Client: The target is a DUF721 domain-containing protein from Planctomycetaceae, possibly a single domain of it: MDDLSAGRPLRVSSVMRQLVRTRGIAEESAQAHLDQMWKKTAGERVAKVSWVRKLREGVLEIAVRNGGILEELTCYLKHDLLTELQQNYPDQKISSLKFVRVNQG

The starting binder is a nanobody, numbered sequentially along its chain: EVQLVESGGGLVQAGGSLRLSCAASGRTSGIRTMGWFRQAPGKERTFVARINWSSGTAYYADSVKGRFTISRDNAKNTVYLQMNSLKPEDTAIYYCAANVKKLDGSLELYWGQGTQVTVSS

Computed backbone of the complex, before any changes:
Amino acid sequence: MDDLSAGRPLRVSSVMRQLVRTRGIAEESAQAHLDQMWKKTAGERVAKVSWVRKLREGVLEIAVRNGGILEELTCYLKHDLLTELQQNYPDQKISSLKFVRVNQG
Amino acid sequence: EVQLVESGGGLVQAGGSLRLSCAASGRTSGIRTMGWFRQAPGKERTFVARINWSSGTAYYADSVKGRFTISRDNAKNTVYLQMNSLKPEDTAIYYCAANVKKLDGSLELYWGQGTQVTVSS
């Protein structure tokens, strides 16, 4: 019974679920990697209220849910953060940072 | 840990000058940027000026360009803000801030307790 599994619906369904799971794991892993990079660089205080939205064409876009932290990031921290990101993660080819405000009550 | 102590605030007439100082102590080897924010009564804290610690490159808010000059003394871990041609709208608590790279590789922003600047007309 068990050695006749080739061509069974459960075997085909199992392969399809494994392929979907593998693609989902890769997407989560890439996102988790970017989030870990950001949080390690920006530190705990900033990381509590921010996260990576995307990295596209060298632009690392960060969502920020705190207006005070957004001003610090935009006016004060941006250059140092970009320098550290480029120095420690050159393979990510980050050329600039973009901060976007998201609503939080 | 980094601790910041501001000095040089006070009362001055419009058109006058003040020089603020901020001395950093503690684990200062990681300082990347130092500078100033200010908070006027009933307003949010806003950026004034910053200086890159290694290069000495300075950046200013538009409202203070040409009147304020930031400088540093790396040996004393001290940043200065020379404020000239002061206006009543410059009245605020001035906070020193330092962006410091910690041993774990993260950046952390440290704040002083603030020094009051009051410009009378």

Where do they meet?

Consultant: On a mostly helical surface spanning target residues Lys40 to Arg45 and Glu71 to Glu84. The binder's framework and CDRs surround the target's Tyr76, while CDR1 and CDR3 make polar contacts with its Asp80 and Glu84. All structures and binding effects here are computed, not measured. Each design edits the reference, meaning the best binder so far.

Client: What happens with Thr33 to Ile in CDR1 and Lys101 to Ile in CDR3?

Consultant: Computed binding goes down sharply, and no reliable pose emerges. Thr33 hydrogen-bonds to the target's Asp80, and Lys101 forms a salt bridge with its Glu84. Isoleucine can do neither, though the edits' separate costs are unknown.

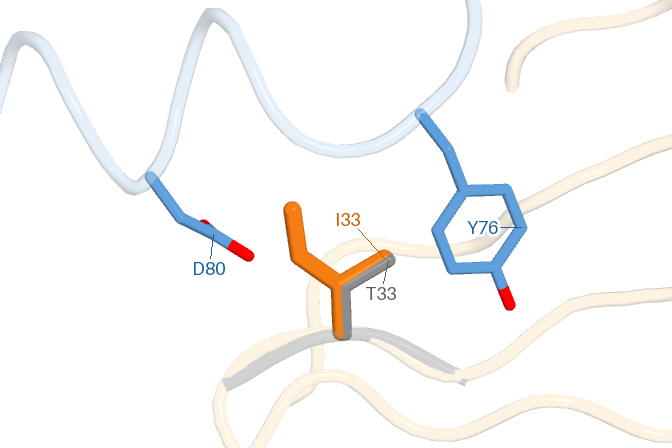
Thr33 to Ile, overlaid on the earlier pose near target Tyr76 and Asp80, with the old side chain gray, the new one orange and target residues blue. Each close-up shows one of several predicted models, with close polar atoms joined by dashes; only those that persist from model to model count as bonds in the text.

Client: And Ser29 to Asp, in CDR1?

Consultant: The score is essentially unchanged, so the reference stays. Neither side chain keeps steady contact with the target.

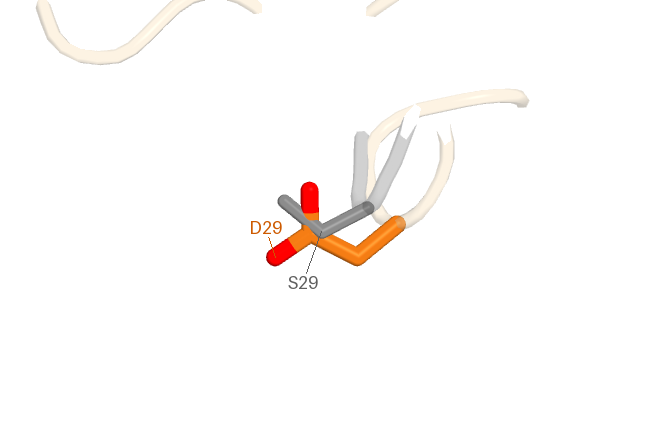
Ser29 to Asp, with no target residue close enough to draw.

Client: What about Thr33 to Ser, with Asn52 to Ser in CDR2?

Consultant: This pair is predicted to boost binding greatly and becomes the reference. Ser33 keeps the hydrogen bond to target Asp80 and adds side-chain and backbone bonds with target Tyr76, perhaps because dropping a methyl allows a closer approach. Asn52 only grazes the target, and Ser52 has no lasting contact. The binder's Arg50 also trades a hydrogen bond to target Cys75 for a salt bridge with Asp80. Neither edit can take sole credit.

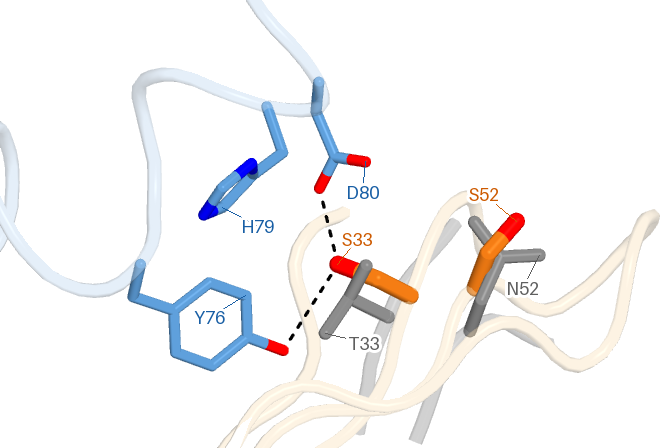
Thr33 to Ser and Asn52 to Ser, with target Tyr76, His79 and Asp80.

Client: How do Ala97 to Phe and Ser106 to Phe fare in CDR3?

Consultant: They are far inferior by the score, and the complex cannot be modelled reliably. In the reference, Ala97 lies against target Tyr76 and Ser106 skims target Lys40, Thr41 and Gly43. Either ring might crowd its surroundings.

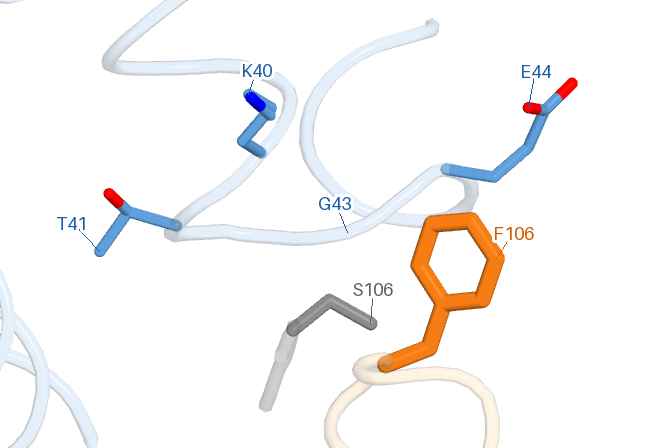
Ser106 to Phe beside target Lys40, Thr41, Gly43 and Glu44.

Client: What does Lys101 to Arg do?

Consultant: It is predicted to diminish binding severely. Arginine retains both the packing and the salt bridge with target Glu84, so the contacts do not explain the loss. Keeping the charge is evidently not enough.

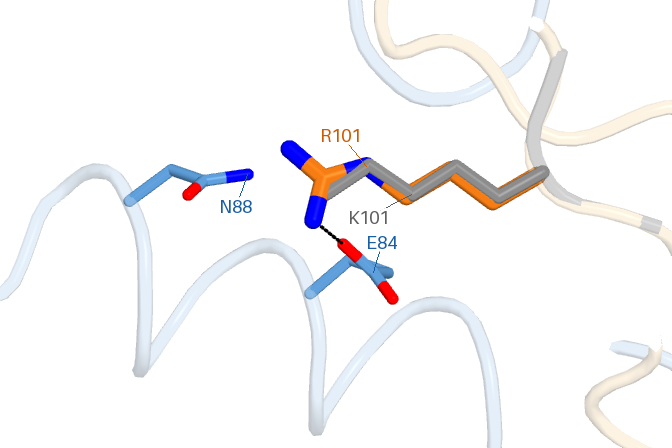
Lys101 to Arg near target Glu84 and Asn88.

Client: Take Ala97 to Trp with Asp104 to Gln, both in CDR3.

Consultant: That is expected to be a much weaker binder. Trp97 still touches target Tyr76, but the backbone hydrogen bonds to that tyrosine from binder positions 33, 35 and 97 disappear, suggesting that bulk disturbs its seating. Gln104 also loses the aspartate's faint contact with target Lys40.

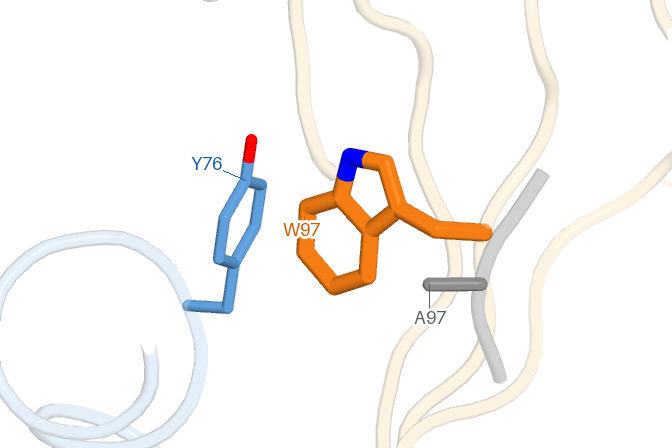
Ala97 to Trp beside target Tyr76.

Client: And Ser106 to Tyr alone?

Consultant: Computed binding drops steeply. The ring rests against target Lys40 and Gly43, which serine merely brushes, so added contact does not account for the result. A large residue may simply suit this stretch of CDR3 poorly.

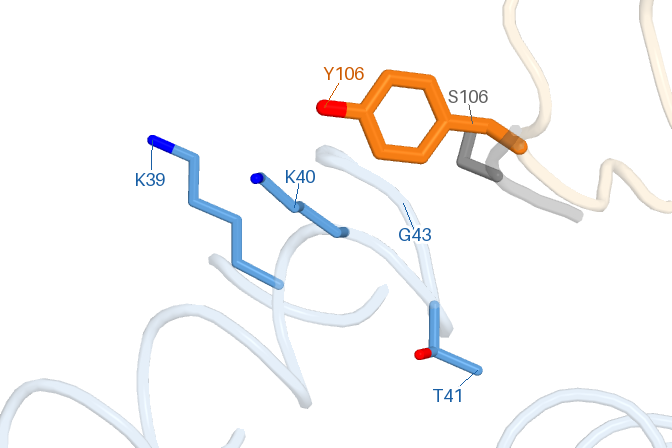
Ser106 to Tyr with target Lys39, Lys40, Thr41 and Gly43.

Client: What comes of Met34 to Ile, in CDR1?

Consultant: It is predicted to destabilize the complex substantially. Binder positions 33 and 34 both lose backbone hydrogen bonds to target Tyr76. The binder's Arg50 exchanges its salt bridge with target Asp80 for hydrogen bonds to Cys75 and His79. Isoleucine's branching may shift the local backbone.

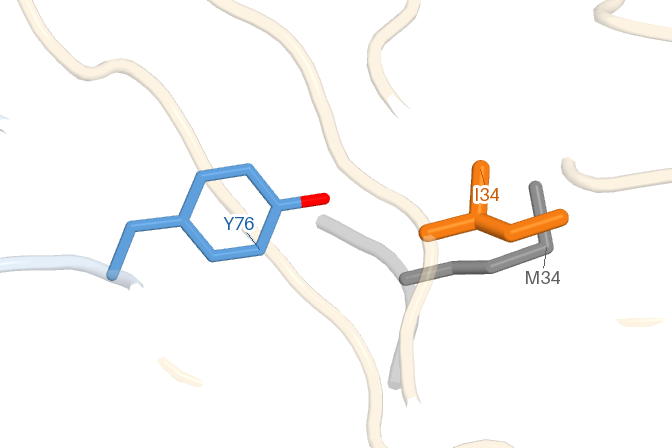
Met34 to Ile near target Tyr76.

Client: How about Asp104 to Glu with Leu109 to Trp, in CDR3?

Consultant: The design is far inferior by the score and has no trustworthy pose. Asp104 hardly reaches target Lys40, whereas Leu109 nestles among target Glu72, Tyr76 and Leu77. Tryptophan may overfill that space, although the edits are not separated.

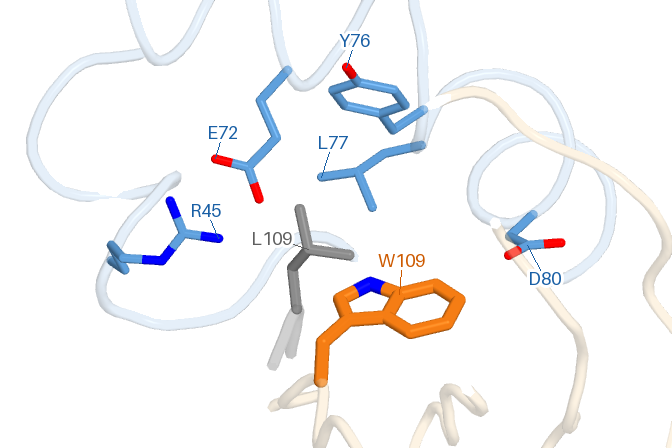
Leu109 to Trp amid target Arg45, Glu72, Tyr76, Leu77 and Asp80.

Client: Consider Gly35 to Ile in CDR1, plus Asp104 to Trp.

Consultant: Computed binding falls a long way, leaving the placement uncertain. Gly35's backbone hydrogen-bonds to target Tyr76, so a branched side chain could intrude on the ring. Trp104, replacing a marginal contact with target Lys40, may also contribute.

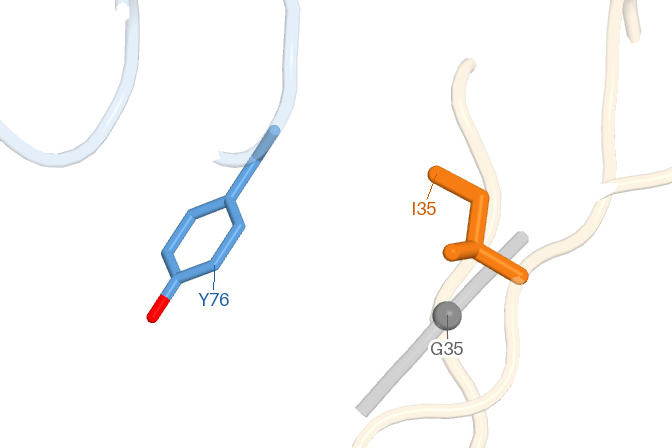
Gly35 to Ile beside target Tyr76.

Client: And Gly35 to Leu by itself?

Consultant: This is expected to be a far weaker binder, again without a dependable pose. A bulky residue here is enough to cause the loss, probably by taking space that target Tyr76 needs.

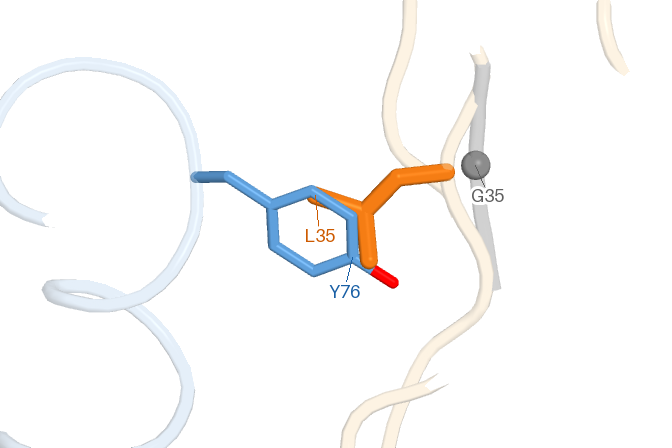
Gly35 to Leu, overlaid on the earlier pose beside target Tyr76.

Client: What about Tyr59 to Gly, in CDR2?

Consultant: Computed binding goes up, making this the reference. Tyr59 leans on target His79, while glycine has no steady contact. Losing a contact does not explain a gain, though removing the ring might relieve strain.

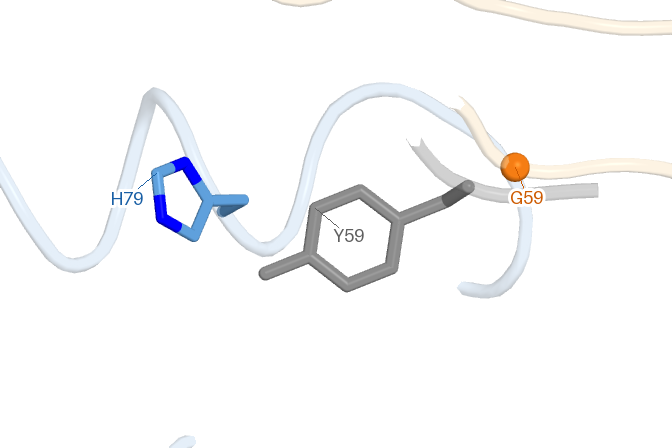
Tyr59 to Gly near target His79.

Client: How do Leu107 to Met and Leu109 to Phe do in CDR3?

Consultant: They are predicted to diminish binding markedly. Met107 keeps the backbone pairing with target Thr41 but loses leucine's packing against Asp80. Phe109 additionally reaches target Arg45, yet the binder's Asn99 stops resting against Tyr76. The reshaped loop may fit less snugly.

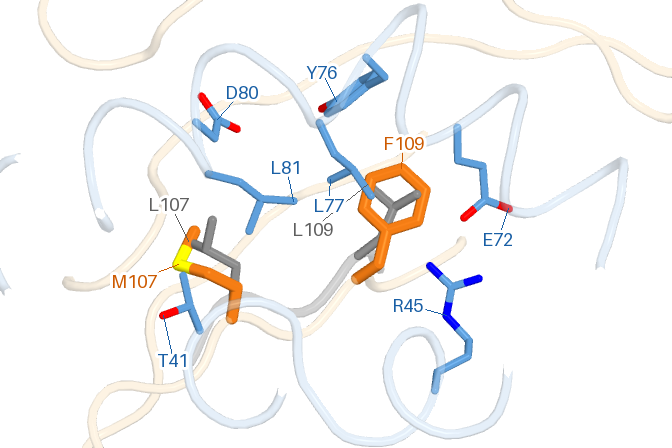
Leu107 to Met and Leu109 to Phe, with target Thr41, Arg45, Glu72, Tyr76, Leu77, Asp80 and Leu81.

Client: What of Gly35 to Asn, with Asn99 to Arg in CDR3?

Consultant: The pair is predicted to destabilize the complex greatly. Arg99 forms salt bridges with target Asp80 and Glu84, but the pose moves, and binder positions 33, 35 and 99 lose their hold on target Tyr76. New charge pairs apparently cannot make up for that.

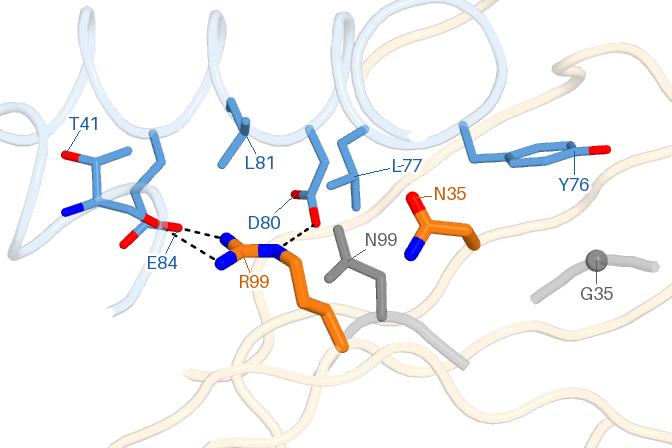
Asn99 to Arg and Gly35 to Asn, with target Thr41, Tyr76, Leu77, Asp80, Leu81 and Glu84.

Client: And Leu107 to Phe?

Consultant: It is inferior by the score. Phenylalanine keeps leucine's contacts with target Thr41, Asp80, Leu81 and Glu84. Elsewhere, the binder's Ala97 gains packing against target Tyr76, but Ser33 loses packing and a hydrogen bond there, and binder Arg32 loses its salt bridge with target Glu84. The ring may nudge CDR1 out of place.

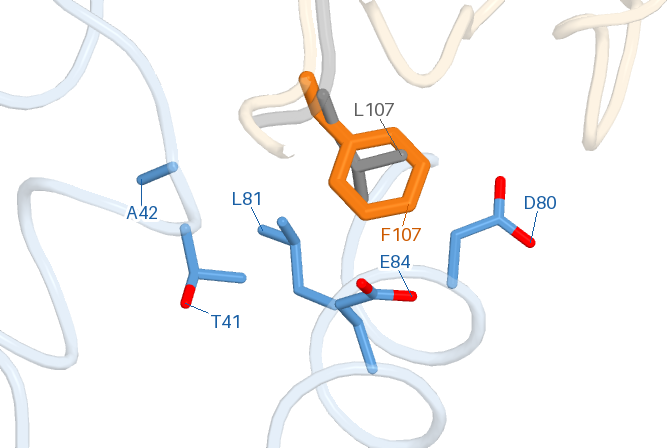
Leu107 to Phe with target Thr41, Ala42, Asp80, Leu81 and Glu84.

Client: What if Gly35 to Ala accompanies Leu107 to Phe?

Consultant: That is expected to be a stronger binder and becomes the reference. Ala35 packs against target Tyr76 in place of glycine's hydrogen bond, and Phe107 now also lies against target Thr41. The binder's Asn99 gains a backbone bond to Tyr76, while Ala97 loses one and Arg50 loses its salt bridge. Since Phe107 alone scores lower, alanine makes the difference in this pairing, plausibly by filling a gap too small for larger residues. Its effect without Phe107 is unknown.

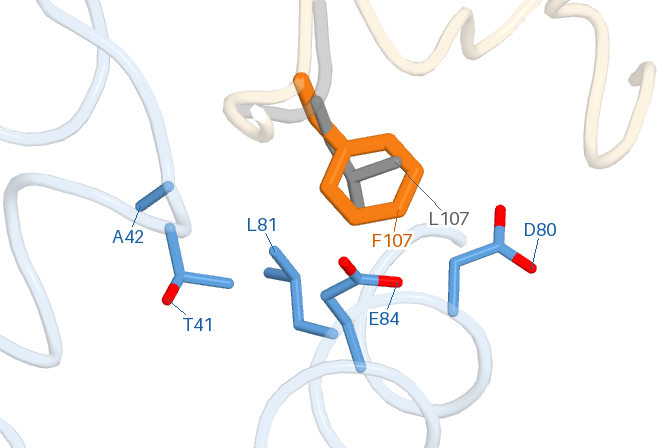
Leu107 to Phe in the paired design, with target Thr41, Ala42, Asp80, Leu81 and Glu84.

Client: How about Asn99 to Gly with Ser106 to Ala?

Consultant: Computed binding goes down heavily. Gly99 keeps the backbone bond to target Tyr76 but gives up packing against Tyr76 and Leu77 and the hydrogen bond to Asp80. Ala106 skims the target just as serine does, so losing the asparagine side chain is the likelier cause.

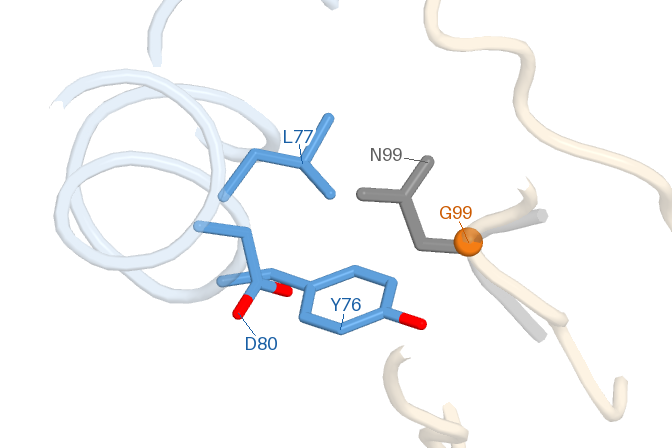
Asn99 to Gly near target Tyr76, Leu77 and Asp80.

Client: And Arg32 to Phe in CDR1, with Phe107 to Tyr?

Consultant: These are predicted to diminish binding sharply. Phe32 settles against target Asp80, which arginine only grazes, but Tyr107 loses packing against target Thr41, Asp80 and Leu81. The binder's Lys101 also stops packing against target Glu84. The added hydroxyl may suit that partly hydrophobic spot poorly, while removing a positive charge near acidic residues could also cost.

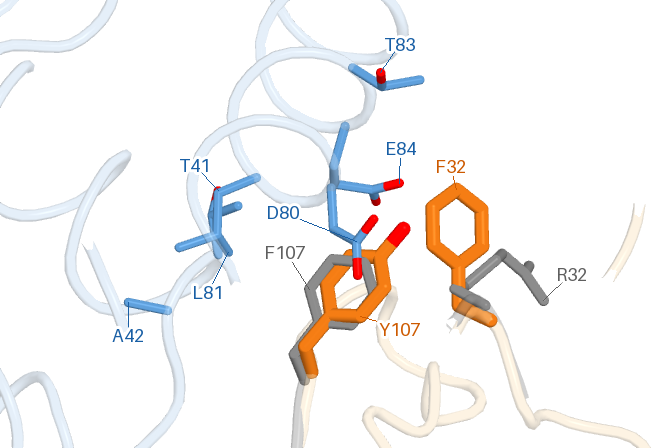
Phe107 to Tyr and Arg32 to Phe, with target Thr41, Ala42, Asp80, Leu81, Thr83 and Glu84.

Client: Which design is best overall?

Consultant: The one carrying Thr33 to Ser, Gly35 to Ala, Asn52 to Ser, Tyr59 to Gly and Leu107 to Phe. It has a confidently modelled interface and is far superior to the start by the score: EVQLVESGGGLVQAGGSLRLSCAASGRTSGIRSMAWFRQAPGKERTFVARISWSSGTAGYADSVKGRFTISRDNAKNTVYLQMNSLKPEDTAIYYCAANVKKLDGSFELYWGQGTQVTVSS

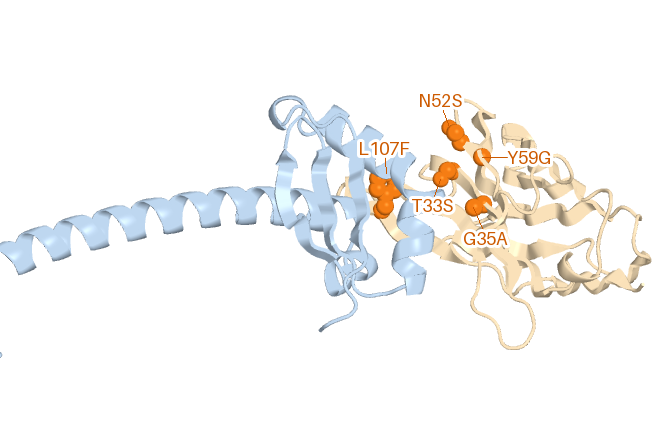
The whole final complex, with the target pale blue, the binder pale orange and side chains differing from the start as orange spheres.

Client: So what does this target want from a binder?

Consultant: Above all, the predictions favor a close fit around its Tyr76. That means small residues at binder positions 33, 35 and 97, here serine, alanine and alanine, with Met34 retained and Phe37, Phe47, Arg50 and Leu109 completing the surroundings. The binder's framework, including Trp111, also covers target Glu71 and Glu72.

For the target's acidic residues, they favor Ser33 and Asn99 hydrogen-bonding to Asp80, and lysine rather than arginine at binder position 101 facing Glu84. Binder position 107 needs a hydrophobic side chain against target Leu81 and backbone pairing with Thr41, with phenylalanine favored only alongside Ala35. Glycine is preferred to tyrosine at binder position 59.

They disfavor anything larger than alanine at binder position 35, and designs with aromatic bulk at 97, 106 or 109, though the evidence at 97 and 109 comes from paired edits. Avoid buying extra contacts or salt bridges at the expense of the fit around target Tyr76.